# Designing a minibinder for a Senegalese sole V-set domain

The target is an immunoglobulin V-set domain-containing protein from the Senegalese sole, Solea senegalensis.

Target sequence: MKTDLLFTFLFIQLSKACAEVLFRSLMENQSMELSCSLQRNLGSLTHLHLYHRGVQHQITLLSMADGGEVRLSPDHRGRMQFRGGLHSLHVNVTISHLEHSDTGLYMWELSYREMDNTDLIHSDTKVFLLVEGTGT

The site is a surface of strands and adjoining loops. The starting binder, 84 residues long, meets it mainly with its second and third helices.

Starting binder: NIIIKILEPIINSLLDEVEEMIEKKEKEGNDESIAELKKLKNQLRMLLTAVEQAKDMSEKKIKKFLKAAIKMIKNIAKEIAEFQ

Predicted structure:
Amino acid sequence: MKTDLLFTFLFIQLSKACAEVLFRSLMENQSMELSCSLQRNLGSLTHLHLYHRGVQHQITLLSMADGGEVRLSPDHRGRMQFRGGLHSLHVNVTISHLEHSDTGLYMWELSYREMDNTDLIHSDTKVFLLVEGTGT
Amino acid sequence: NIIIKILEPIINSLLDEVEEMIEKKEKEGNDESIAELKKLKNQLRMLLTAVEQAKDMSEKKIKKFLKAAIKMIKNIAKEIAEFQ
């Protein structure tokens, strides 16, 4: 059974859209570090977001805009730190003193302005965090 | 795991529904609704991937993961319905 060249090419293109999710299992009060690599060969990076889809709803943990302010989720301000910016090679976020509400999916979103004025939305590194208690 | 086999069709049905809603909003030119619906679509795709990968977890972790995932899917479905 042979896959023709067209299906092989389409599979490669689709596999970029079906990135794996990394599972992390951590205990309450531990820390988690999330990292996003910024591609240097794309157009102008205009926005970076880190979203958390918790059990109840989604929030924006971190938002960066070109020429604008960096915003952190108010609910995480005292236990979240970040390093880097839109012109860095990486952006890193550390969430300390993990709570059960930190369980869920973490997603990076990068927005680029390409040379033809077309916006490109790129999702990178996805993590599903399970926060475990000490028992009971 | 039987729960995984139940969740996969549910997530795929929600993905189909969201894709149809995006198409309707594109005809209307409602760019803000399209952007929000695409975020929900991405969450569902990531959850589908996570559900498919969960078969490799230990039984303790699978139970905790599936309990959380079921609630997340339920709440995402409610958010999609609010785009009427």

Every structure and effect described here comes from a computer model's assessment of the interface, and none from measurement. Each candidate is built on, and compared with, the best design so far, called the reference. Changes always refer to binder residues.

## The Tyr51 and Arg53 side of the target

What does Lys39Arg do in helix 2?

Prediction: the calculation favors it. Lysine only grazes target Tyr51 and Gln58, whereas arginine hydrogen-bonds to Tyr51 and forms a salt bridge with Glu109. Its broad guanidinium group probably engages both partners more easily. Although a few contacts with target Phe23 and Leu130 disappear, this candidate becomes the reference.

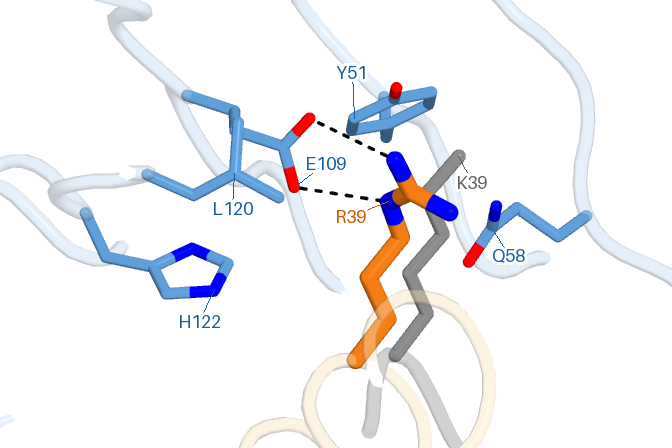
Lys39Arg near target Tyr51, Gln58 and Glu109, with the old side chain gray, the new one orange and target residues blue. These views use one predicted model apiece and draw its polar contacts as dashes; the text counts only contacts that most of the models share.

How does Glu79His fare in helix 3?

Prediction: the effect is strongly negative. Glutamate forms a salt bridge with target Arg53, which a mostly neutral histidine cannot replace. That loss may be why the model finds no reliable placement for the binder.

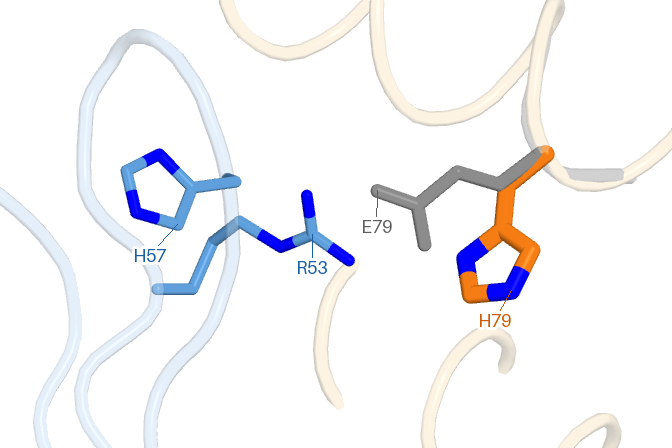
Glu79His overlaid on the reference pose, near target Arg53 and His57.

What happens with Arg39Tyr and Leu40Ile, both in helix 2?

Prediction: the calculation strongly disfavors the pair. Tyrosine hydrogen-bonds to target Gln58 but gives up Tyr51 and Glu109, while position 40 loses a faint contact with target Arg53. The missing salt bridge is a plausible cause, though the changes are not separated.

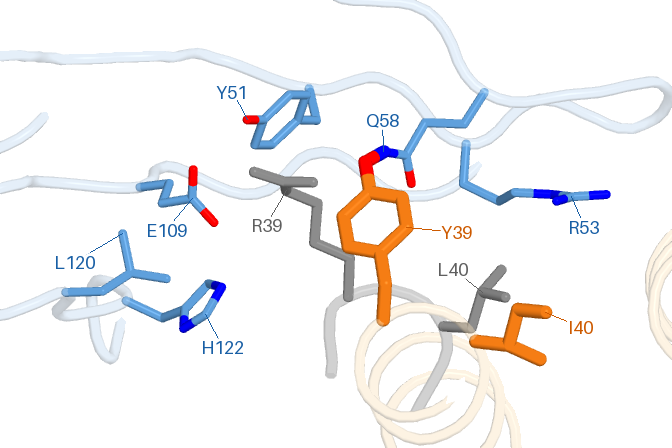
Arg39Tyr and Leu40Ile near target Tyr51, Arg53, Gln58 and Glu109.

## The Val21 and Phe23 patch and its neighbors

What follows from Thr49Ile in helix 2 with Lys71Gln in helix 3?

Prediction: computed binding is improved. Threonine touches target Val21, and the larger, nonpolar isoleucine extends that contact to Ala19 and Glu20. Position 71 rests against target Val55 before and after. Extra packing may explain the gain, but neither change is tested alone. Both enter the reference.

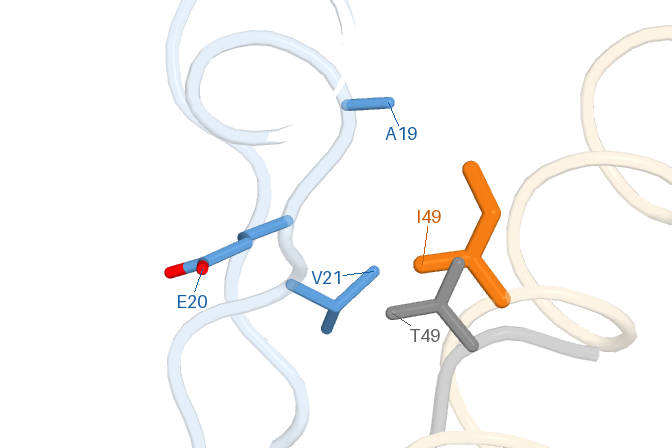
Thr49Ile near target Ala19, Glu20 and Val21.

What if helix 2 takes Met46Ser and Ala50Leu?

Prediction: the effect is positive. Serine gives up methionine's contacts with target Met107 and Lys126, keeps Leu105 and picks up Val21. Leucine retains alanine's partners, target Val21 and Phe23, and reaches Phe128 too. Shrinking one side chain while enlarging the next along the helix face may fit this hydrophobic patch better. Both are carried forward.

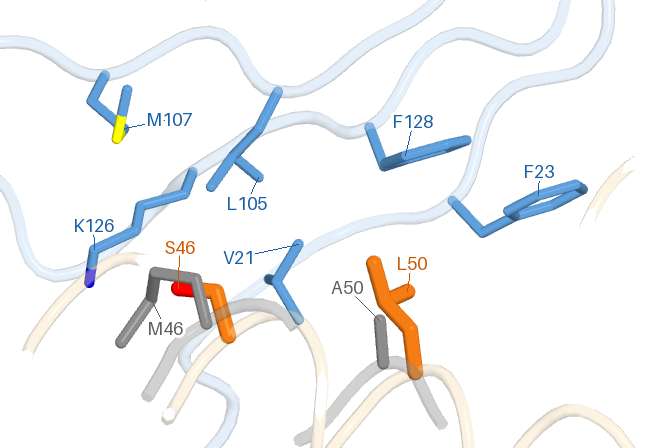
Met46Ser and Ala50Leu near target Val21, Phe23, Leu105 and Phe128.

How about Met57Lys, in the loop after helix 2, with Ile76Glu in helix 3?

Prediction: modelled binding is greatly reduced. In the reference, methionine lies against target Phe23 and isoleucine against target Arg53. Both nonpolar contacts now have to accommodate a charge, and no trustworthy complex emerges. Even a potential partner for the arginine does not rescue the pair.

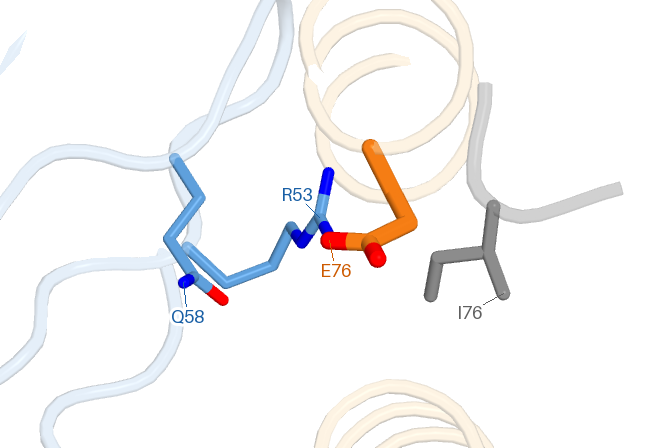
Ile76Glu overlaid on the reference pose, near target Arg53 and Gln58.

## The middle of the site and its rims

What do Ala35Arg and Gln43Glu do in helix 2?

Prediction: the effect is about neutral. Arginine forms a salt bridge with target Glu109, where alanine has no lasting partner. Glutamate trades glutamine's hydrogen bonds to target Arg53 and Gln58 for a salt bridge with Arg53. New ion pairs evidently need not bring a gain, and the reference stays.

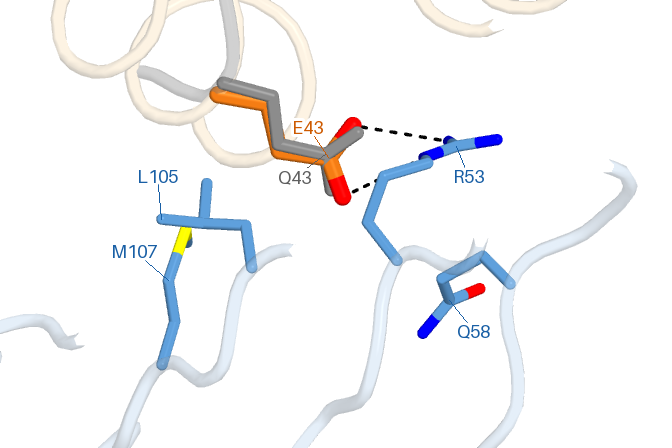
Gln43Glu near target Arg53, Gln58, Leu105 and Met107.

How does helix 3 take Lys61Asp with Met72Glu?

Prediction: the pair is heavily disfavored, and the binder's placement becomes uncertain. Lys61 lies against target Ser25 and Glu132, which could repel an aspartate. Met72 covers target Arg53, Val55 and Phe128, where glutamate would risk burying a charge. Either could be responsible.

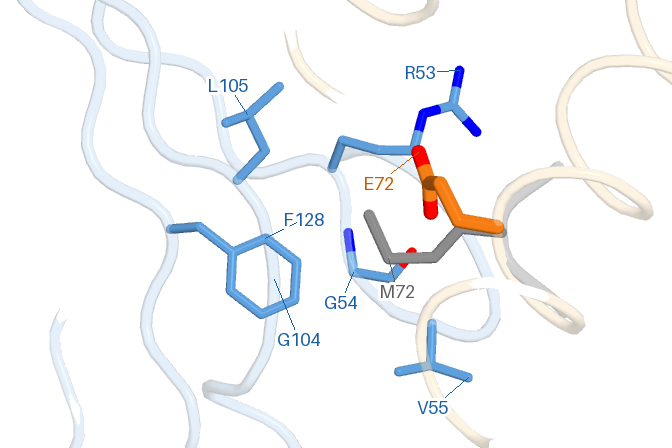
Met72Glu overlaid on the reference pose, near target Arg53, Val55 and Phe128.

What does Gln43Glu do alone?

Prediction: computed binding is essentially unchanged. The salt bridge with target Arg53 again replaces the hydrogen bonds, and packing on Leu105 and Met107 persists. The two similarly shaped side chains appear to make an even trade.

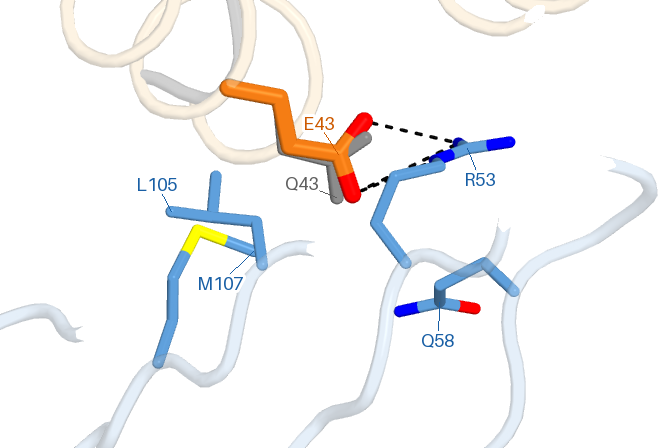
Gln43Glu near target Arg53, Gln58, Leu105 and Met107.

What comes of Leu50Arg in helix 2 with Ala68Val in helix 3?

Prediction: the effect is sharply negative, with no dependable complex. Arginine brings a charge to leucine's place among target Val21, Phe23 and Phe128, probably a poor match. Valine might also crowd target Val55 and Thr103, which alanine only brushes.

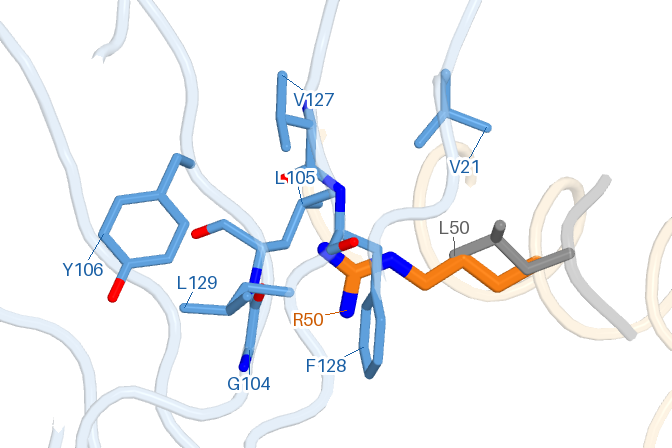
Leu50Arg overlaid on the reference pose, near target Val21, Leu105 and Phe128.

And Lys61Asp with Glu79Arg, both in helix 3?

Prediction: the calculation strongly disfavors them and cannot place the binder convincingly. Both reversals would bring like charges together, aspartate near target Glu132 and arginine near target Arg53. This fits the result for His79, while Asp61 remains untested alone.

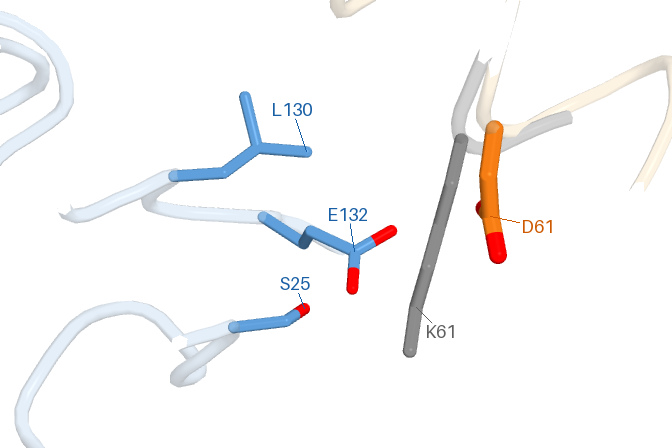
Lys61Asp overlaid on the reference pose, near target Ser25, Leu130 and Glu132.

## Around the edges of the interface

What happens when Ala35Arg accompanies the loop change Met57Trp?

Prediction: modelled binding holds about level. This time arginine gains a contact with target Ile121, while tryptophan takes over methionine's contact with Phe23. A larger ring on that patch brings no evident benefit in this pair.

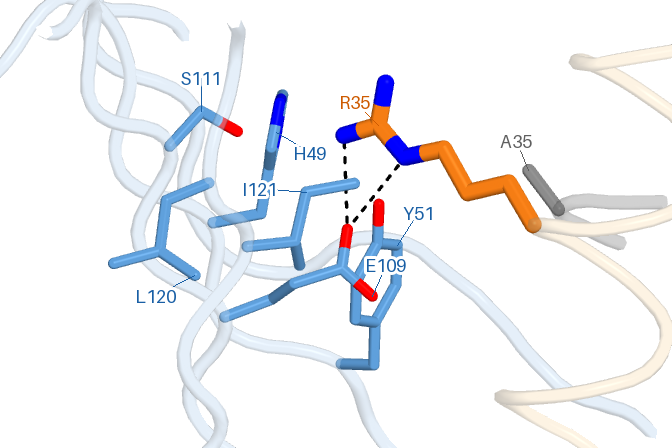
Ala35Arg near target Glu109, Leu120 and Ile121.

What about Ile76Met in helix 3?

Prediction: the calculation shows no real preference. Methionine lies against target Arg53 just as isoleucine does, suggesting that either nonpolar shape serves. Small gains and losses elsewhere seem to balance.

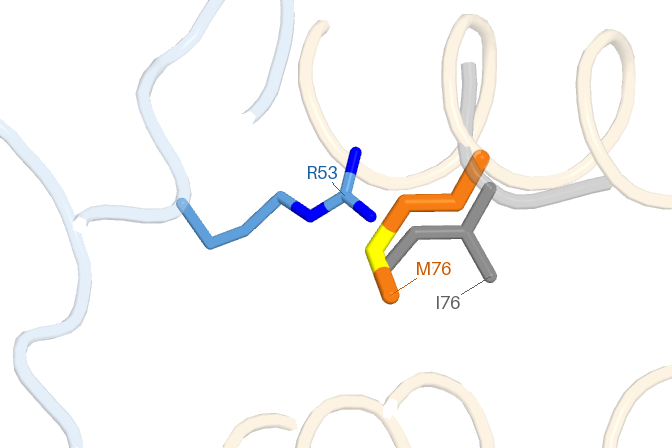
Ile76Met beside target Arg53.

How does Met57Trp fare by itself?

Prediction: the effect is negligible. Both side chains touch target Phe23, so this loop position seems to have room for bulk without rewarding it.

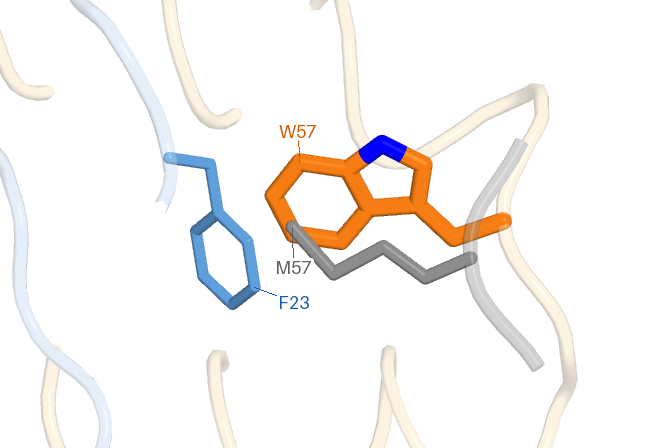
Met57Trp beside target Phe23.

What do Leu40Ile and Gln43Glu do together?

Prediction: computed binding stays much the same. Glutamate again pairs with target Arg53, which isoleucine, like leucine, hardly reaches. Since Ile40 is tolerated here, Arg39Tyr becomes the likelier cause of the third candidate's decline.

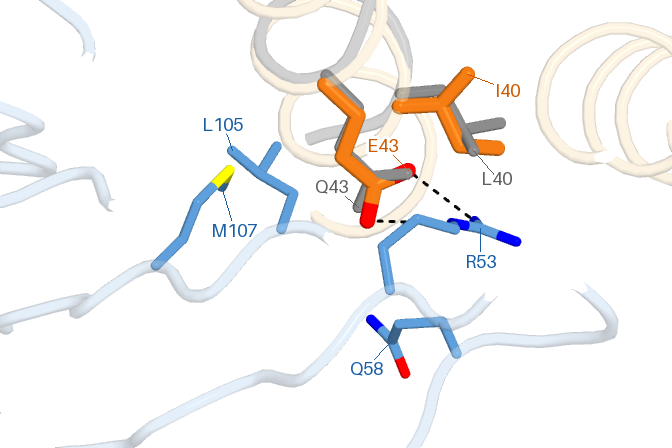
Gln43Glu and Leu40Ile near target Arg53, Gln58, Leu105 and Met107.

What if Lys27Arg in helix 1 joins Ala35Arg?

Prediction: the effect is close to neutral. Position 27 has no persistent target contact with either residue. Arg35 now forms a salt bridge with target Asp119, and its changing partners suggest a mobile side chain at the rim.

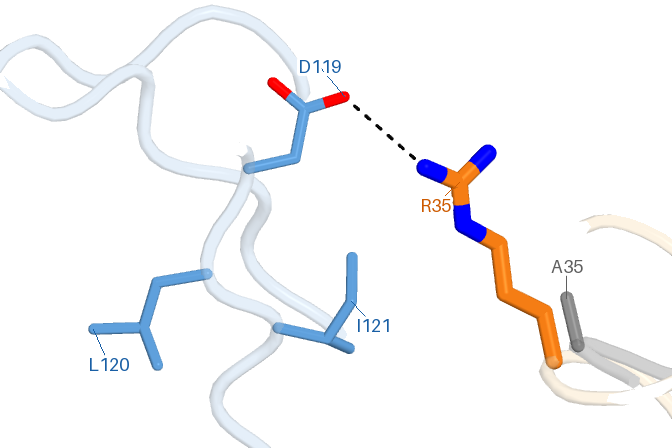
Ala35Arg near target Asp119, Leu120 and Ile121.

## Helix 3 against target Arg53 and Phe128

What follows from Gln53Arg in helix 2 with Glu79Asp in helix 3?

Prediction: modelled binding is about unchanged. The binder's new arginine hydrogen-bonds to the backbone of target Val21, where glutamine has no stable contact. Aspartate preserves the salt bridge with target Arg53, suggesting that charge matters more than length at position 79.

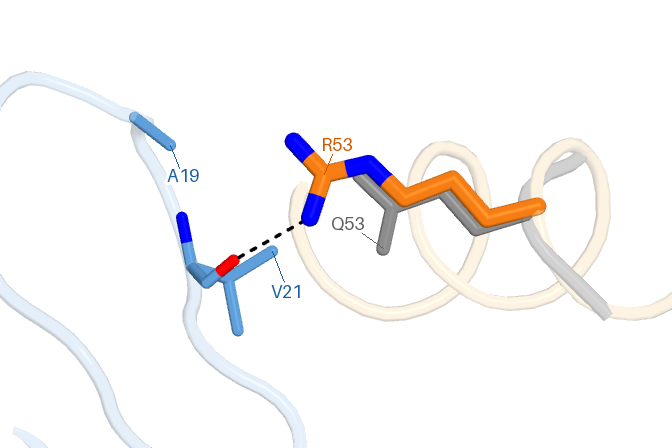
Gln53Arg near target Ala19 and Val21.

How do Phe65Leu and Ile76Lys fare in helix 3?

Prediction: the effect is strongly negative, leaving no credible arrangement of the complex. Leucine removes the aromatic ring that rests on target Phe128, and lysine brings positive charge to isoleucine's place beside target Arg53. Lost packing, repulsion or both could explain it.

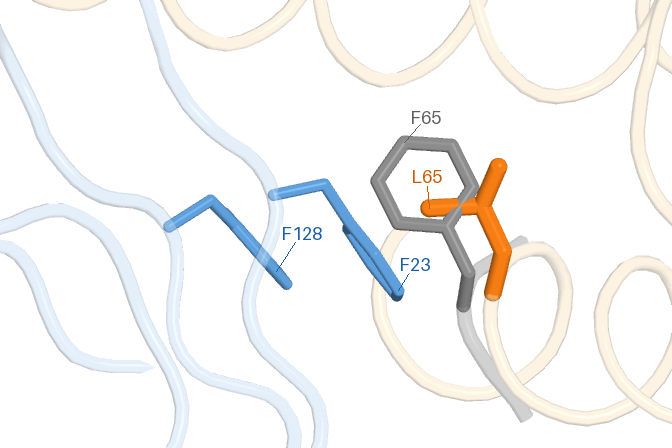
Phe65Leu overlaid on the reference pose, near target Phe23 and Phe128.

What do Arg39Lys and Phe65His do?

Prediction: computed binding is much reduced, and the model settles on no reliable pose. Lysine undoes the change that engages target Tyr51 and Glu109, and histidine offers target Phe128 a smaller, more polar ring. Because the starting binder forms an interface with Lys39, His65 probably contributes.

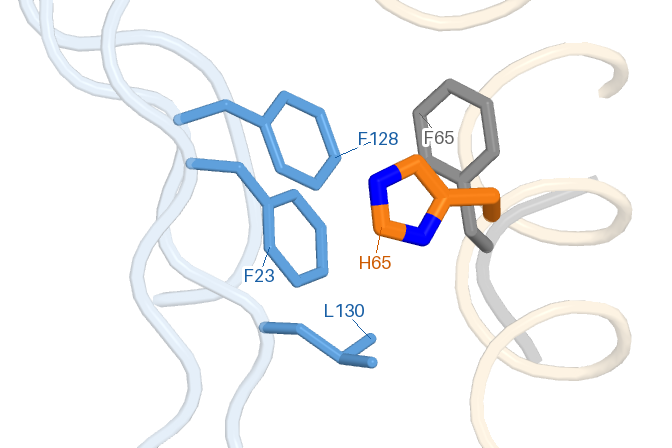
Phe65His overlaid on the reference pose, near target Phe23, Phe128 and Leu130.

## What the target wants from a binder

The best design is the fifth candidate, carrying Lys39Arg, Met46Ser, Thr49Ile, Ala50Leu and Lys71Gln. The calculation favors it greatly over the start and models its interface with confidence.

Final binder: NIIIKILEPIINSLLDEVEEMIEKKEKEGNDESIAELKRLKNQLRSLLILVEQAKDMSEKKIKKFLKAAIQMIKNIAKEIAEFQ

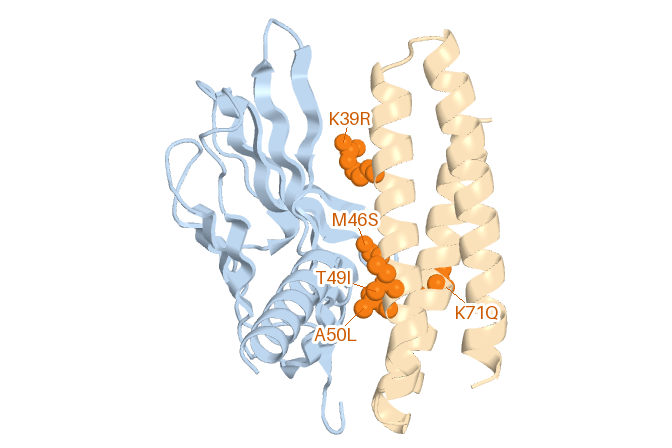
The final complex, with the target pale blue, the binder pale orange and side chains that differ from the start as orange spheres.

The predictions favor nonpolar cover for target Val21, Phe23 and Phe128, supplied by binder Ile49, Leu50, Phe65 and Met72, with a small Ser46 alongside. The evidence for these positions comes from paired changes. Methionine or tryptophan suits binder position 57, and isoleucine or methionine suits 76.

Around this core, they favor arginine at binder position 39 for target Tyr51 and Glu109, and an acid at 79 for target Arg53, which also accepts glutamine or glutamate at binder position 43. Binder Lys61 sits near target Glu132, and binder Asn75 hydrogen-bonds to the backbone of target Val55 and Gln56.

The calculation disfavors candidates that give up the charge at 39 or 79, replace Phe65, put aspartate at 61, or bring charges to 50, 57, 72 or 76, though only the loss at 79 is tested alone. Extra arginines at the rim bring no predicted gain.